The target is the Fe-S cluster assembly protein HesB, from Thermomonosporaceae.

Target sequence: MNTTDLPLPDLDVPGGDLAFVLGVLFNQRVRAELAWSAPGRLADRHGGLDVATLADADPARLQEMMRRPPAVHPFAATMAARVIGVCARLQAEHGGRAAALWDDHPSAEVLAQRLTTLPGIGVHKANVAVALLRDHYGLPLADGGSFTARALAACPRLRQVLMT

Starting minibinder sequence: MTRREEALDFIRIYFSFLGLDPAEKLTEQEINNLKDLYSEGVDDEGLSPEEASERLVDAIEEIKKAKQ

Here is the predicted structure of the unmutated complex.
């Protein structure tokens, strides 16, 4: 039985931490399987996922890159702006590293708060991210027990991933 | 671009994201209905192009579900 059919990124490869954050961002108005494959498609076109480079990207050029078939996301204008904004925030406040959001072992609630400061990541997306980092990736996030239920309420598709 | 051209452009982008060909999945009548839906949303209901495109996604997924 296949219980992990979402193409979740490997956090331990270069750019995998940013790919995770972008997968959370892109999981909007589209099927989860396609949203989670989209960061890899962006990486292939952009030559990797680099926070500093994306923070400085030209919005029109990034939008056009994301629109070309096969499209990275159907709402490319909005998502290009959000990718740039997320990376600009990571550059300014998290040392240019997406992993800096979680690698100091915050509580689950602190991690959720950090995630909601990112453009395009609201409470529901933050709950999904925390539950995945805790339950799928095994991060030691204190007081995170309620996040599994919050994530399943926001995205029932995750049941197959979060049931272990 | 006309509203109908905007709609068709979005349909092509969305199907490319899905890895599917719209000509293989939608009839001409369904495509015309989608163009009308988009045009009415923007011109008559005051939706932004993005809001109108979101309605296209919902309508396309409804069509696909009905054909399964």
């Amino acid at each position: 039985m296949n219980t992990t059919d979402l193409p979740l990124p490997d956090l331990d490869v270069p750019g995998g931490d940013l790919a995770f954050v972008l997968g959370v961002l892109f999981n909007q108005r589209v099927r989860a399987e396609l949203a989670w494959s989209a960061p890899g498609r962006l990486a292939d076109r952009h030559g990797g996922l680099d926070v500093a480079t994306l923070a400085d990207a030209d919005p029109a050029r990034l939008q056009e890159m994301m629109r070309r078939p096969p499209a990275v996301h159907p709402f490319a204008a909005t998502m290009a702006a959000r990718v740039i904004g997320v990376c600009a925030r990571l550059q300014a406040e998290h040392g240019g590293r997406a992993a800096a959001l979680w690698d100091d072992h915050p509580s689950a609630e602190v991690l959720a708060q950090r995630l909601t400061t990112l453009p395009g990541i609201g409470v529901h997306k933050a709950n999904v991210a925390v539950a995945l980092l805790r339950d799928h990736y095994g991060l030691p996030l204190a007081d995170g027990g309620s996040f599994t239920a919050r994530a399943l309420a926001a995205c029932p598709r995750l049941r197959q991933v979060l049931m272990t | 671009m006309t509203r109908r051209e905007e709609a068709l452009d979005f349909i092509r982008i969305y199907f490319s994201f899905l890895g599917l060909d719209p000509a293989e999945k939608l009839t001409e009548q369904e495509i015309n209905n989608l163009k009308d839906l988009y045009s009415e949303g923007v011109d008559d209901e005051g939706l932004s192009p993005e809001e109108a495109s979101e309605r296209l996604v919902d309508a396309i997924e409804e069509i696909k579900k009905a054909k399964q």

All structures and binding effects here are computed rather than measured, and may be mistaken.

## Design 1: Phe17→Leu

What Phe17→Leu produces in our binder is much weaker predicted binding. In the starting design, our reference, this helix 1 ring lies against the target's Val30, Leu34 and loop residues Ala71 through Pro74. Leucine yields no reliable bound structure, which suggests that being hydrophobic is not enough here.

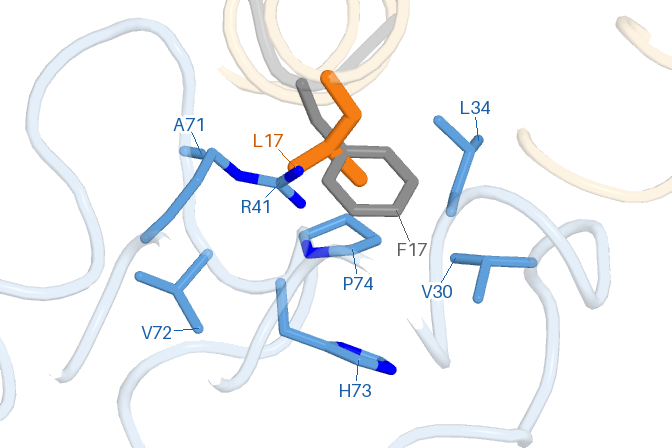
Phe17→Leu, with the old side chain in gray, the new in orange, and target residues including Val30, Leu34 and Pro74 in blue. These views use one predicted model apiece and draw its polar contacts as dashes; a bond that most other predictions lack is treated as absent in the text.

## Design 2: Ser16→Gly

Where Ser16→Gly is made, predicted affinity falls sharply. This helix 1 serine touches target Pro69 and hydrogen-bonds to the backbone of Ala71. With glycine the binder's placement becomes uncertain, perhaps because glycine both removes the hydroxyl and loosens the helix.

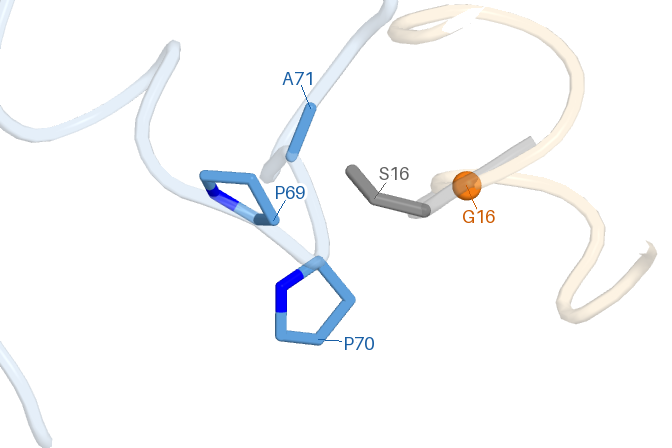
Ser16→Gly beside target Pro69, Pro70 and Ala71.

## Design 3: Glu40→Lys

Next, Glu40→Lys. Predicted affinity for the target: improved. Neither residue at this helix 2 position keeps in contact with the target, so the contacts don't explain why reversing the charge helps. This design becomes the reference.

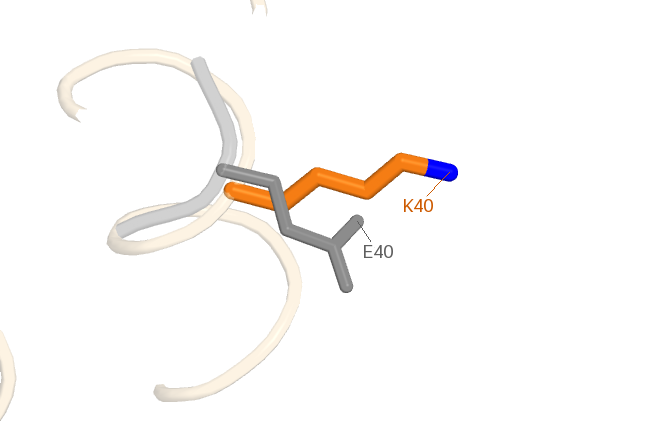
Glu40→Lys, with no target residue near enough to draw.

## Design 4: Ile13→Trp

The likely effect of Ile13→Trp is that binding gets far weaker. Isoleucine, on helix 1, rests against target Arg67 and Pro74, whereas tryptophan gives no dependable complex. Its double ring is probably too large for the space.

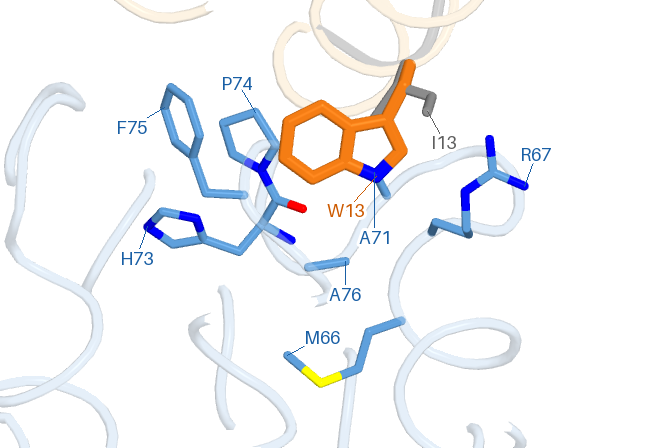
Ile13→Trp, laid onto the earlier design's pose, near target Arg67, His73 and Pro74.

## Design 5: Phe17→Val

With Phe17→Val, the binder is expected to bind less avidly. Valine still reaches target Leu34, Ala71 and Pro74, but loses Val30, Val72 and His73, and a new contact between binder Val57 and target Arg29 doesn't compensate. Both aliphatic replacements fall short, so the site seems to favor a broad aromatic ring.

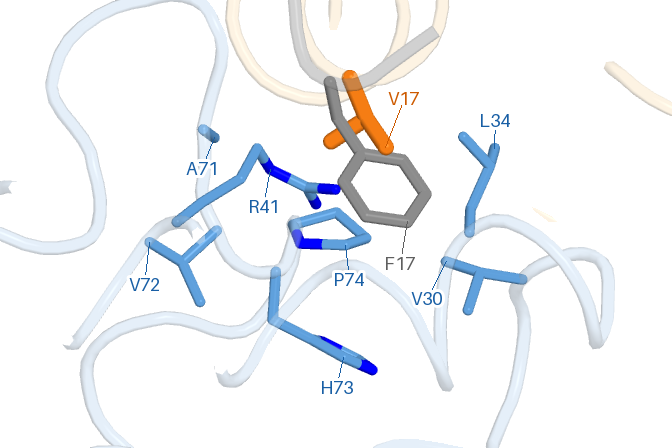
Phe17→Val among target Val30, Leu34 and Ala71 through Pro74.

## Design 6: Asp9→Asn

What Asp9→Asn produces is far weaker modelled binding. The aspartate on helix 1 forms a salt bridge with target Arg67, while asparagine finds no lasting partner. The two are almost the same size, which points to the negative charge as the thing that matters.

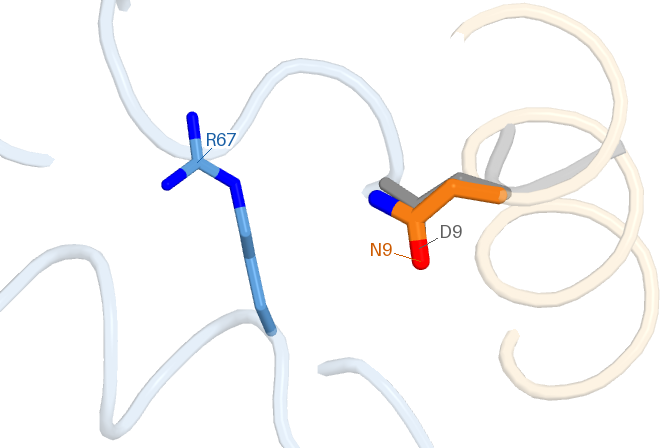
Asp9→Asn next to target Arg67.

## Design 7: Tyr14→Gln

Where Tyr14→Gln is made, computed affinity drops steeply. The helix 1 tyrosine leans on target Pro74, and with glutamine the binder can't be placed with confidence. Aromatic rings pair well with proline, and a flexible amide is plausibly a poor stand-in.

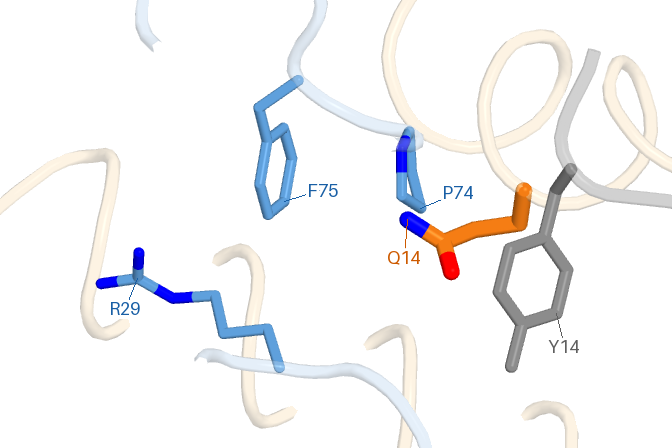
Tyr14→Gln with target Arg29, Pro74 and Phe75.

## Design 8: Glu50→Met

Now Glu50→Met. Predicted affinity: worsened. On helix 3, the glutamate lies against target Phe75 and hydrogen-bonds to Thr78. Methionine touches both but loses the hydrogen bond, which may account for the cost.

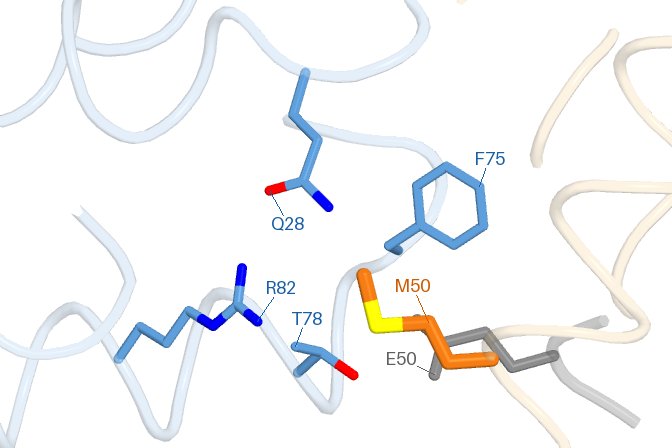
Glu50→Met near target Gln28, Phe75, Thr78 and Arg82.

## Design 9: Glu54→Arg

The predicted effect of Glu54→Arg is that binding gets much weaker. This helix 3 glutamate sits against target Arg29 and Phe75. Arginine keeps the Phe75 contact but brings a positive charge close to Arg29, and the two presumably repel.

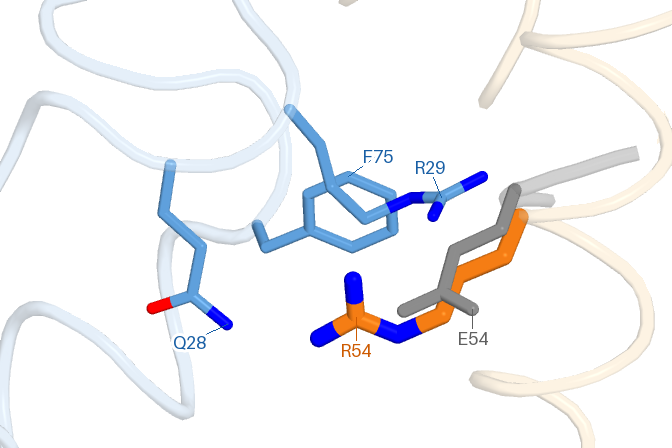
Glu54→Arg beside target Gln28, Arg29 and Phe75.

## Design 10: Ile13→Val

With Ile13→Val, the binder is predicted to hold the target more avidly. Valine, one carbon smaller, stays on target Pro74 and no longer touches Arg67. A lost contact doesn't itself explain a gain, but together with the tryptophan result it suggests that room is tight. This design, carrying Lys40 and Val13, is the new reference.

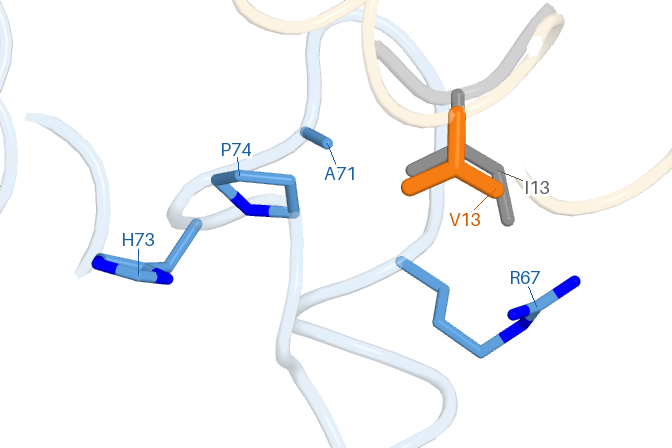
Ile13→Val with target Arg67, Ala71, His73 and Pro74.

## Design 11: Val13→Thr

What Val13→Thr produces, where the target is concerned, is weaker predicted binding. Both residues touch target Pro74, and their shapes are alike. Threonine trades a methyl for a hydroxyl, so the likely penalty is a polar group against a nonpolar surface.

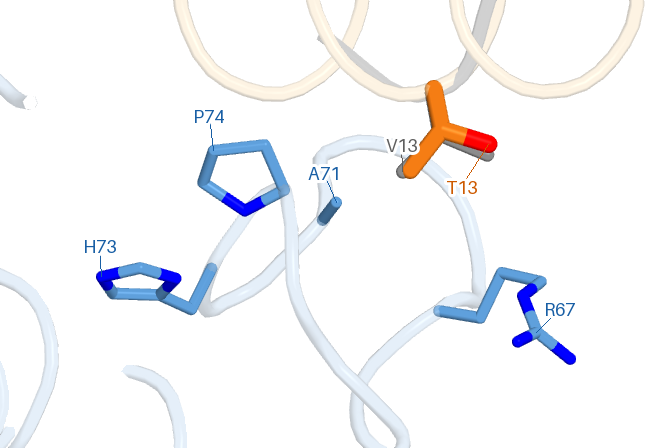
Val13→Thr near target Arg67, Ala71, His73 and Pro74.

## Design 12: Glu54→Pro

Where Glu54→Pro is made, modelled affinity declines. Proline keeps the contacts with target Arg29 and Phe75, and a backbone hydrogen bond to Arg29 appears. Elsewhere, though, binder Val13 loses target Pro74, and binder Glu50 loses target Phe75 and its hydrogen bond to Thr78. Besides removing a charge, proline may distort helix 3 and shift the interface.

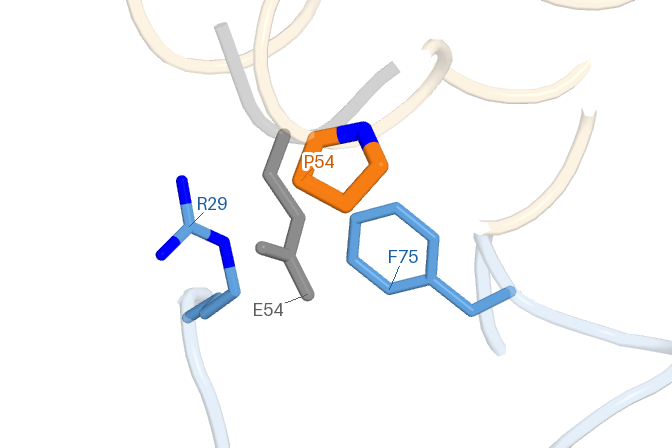
Glu54→Pro alongside target Arg29 and Phe75.

## Design 13: Ser16→Glu

We turn to Ser16→Glu. Expected affinity: greatly worsened. Serine fits against target Pro69 and bonds to the Ala71 backbone, but glutamate leaves us without a trustworthy complex. Since glycine also fares badly, this spot appears to want a small hydrogen-bond donor.

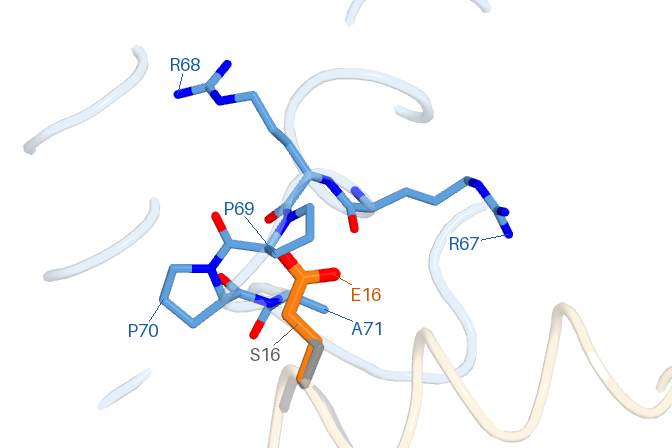
Ser16→Glu, laid onto the earlier design's pose, beside target Arg67 through Ala71.

## Design 14: Glu50→Trp

The likely effect of Glu50→Trp is that binding gets much weaker. Like methionine, tryptophan touches target Phe75 and Thr78 without making glutamate's hydrogen bond to Thr78. Hydrophobic bulk seems unable to replace that polar interaction.

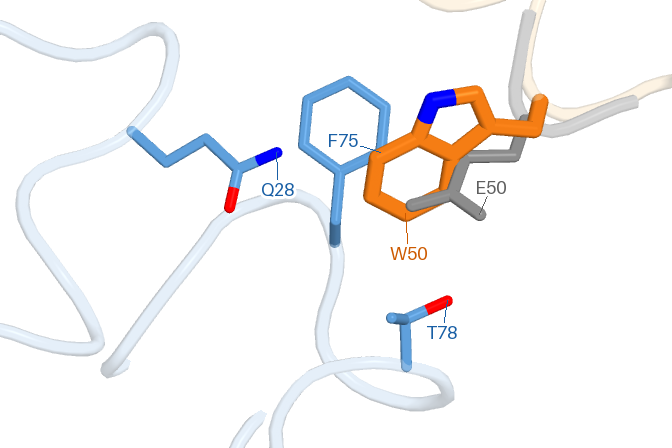
Glu50→Trp with target Gln28, Phe75 and Thr78.

## Design 15: Val57→Leu

With Val57→Leu, the binder is expected to bind more avidly. From helix 3, both residues rest on target Phe75, so there is no new partner to credit. Leucine may cover the ring better with its longer reach, and it also favors a helix more than valine does. We keep it, and this design becomes the reference.

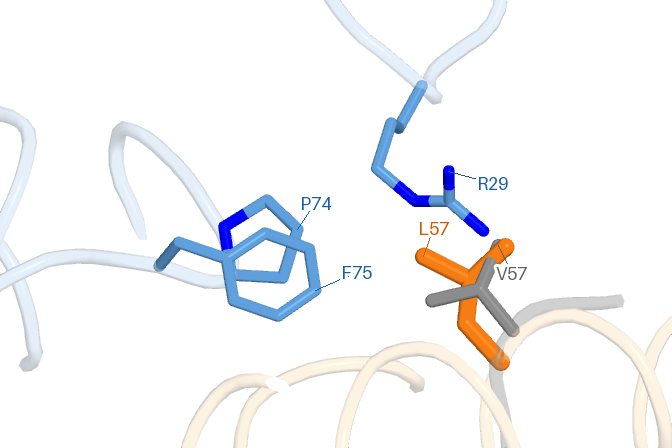
Val57→Leu near target Arg29, Pro74 and Phe75.

## Design 16: Glu54→Arg

What Glu54→Arg produces, now alongside Val13 and Leu57, is weaker computed binding. Arginine touches target Arg29 and Phe75, as glutamate does, but binder Glu50 loses its contact with Phe75. The close approach of like charges isn't seen this time, though giving up an acid beside Arg29 may contribute in both cases.

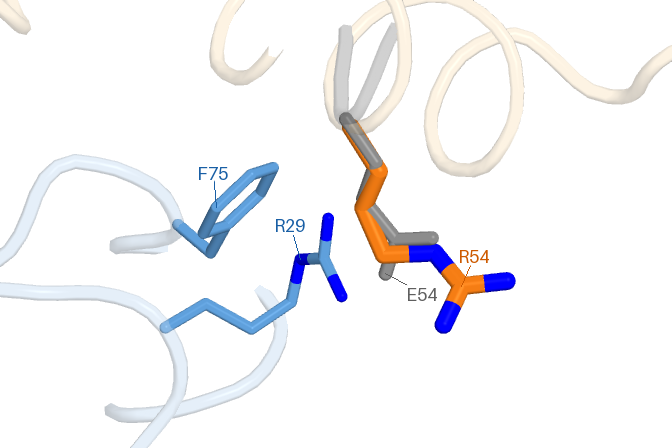
Glu54→Arg next to target Arg29 and Phe75.

## What this target wants

The best design overall is design 15, with Glu40→Lys + Ile13→Val + Val57→Leu. It is predicted to bind far better than the starting binder, and its interface is modelled with confidence.

Final sequence: MTRREEALDFIRVYFSFLGLDPAEKLTEQEINNLKDLYSKGVDDEGLSPEEASERLLDAIEEIKKAKQ

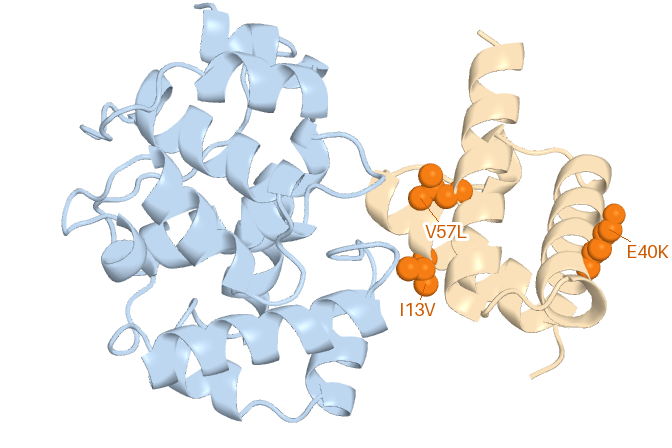
The whole final complex, with the target in pale blue, the binder in pale orange, and the side chains from Glu40→Lys + Ile13→Val + Val57→Leu as orange spheres.

The predictions favor a binder whose helices 1 and 3 surround target Pro74 and Phe75 with aromatic and nonpolar side chains. On the binder, that means rings at Phe17 and Tyr14, a small hydrophobic valine at 13, and leucine at 57. Binder Phe10 touches both of those target residues, though no substitution tests it.

Around that core, they favor matched polar partners: binder Asp9 for target Arg67, binder Ser16 for the backbone of target Ala71, and binder Glu50 for target Thr78. Target Arg29 appears to prefer acidic neighbors, namely binder Glu54 and the untested Asp58, which forms a salt bridge with it. Away from the interface, lysine at binder position 40 is favored for reasons that remain unclear.

The predictions argue against replacing the binder's rings at 14 and 17, putting bulk or polarity at 13, and deleting or enlarging the side chain at 16. They also disfavor neutralizing Asp9, trading Glu50 for a hydrophobic residue, and placing arginine or proline at 54.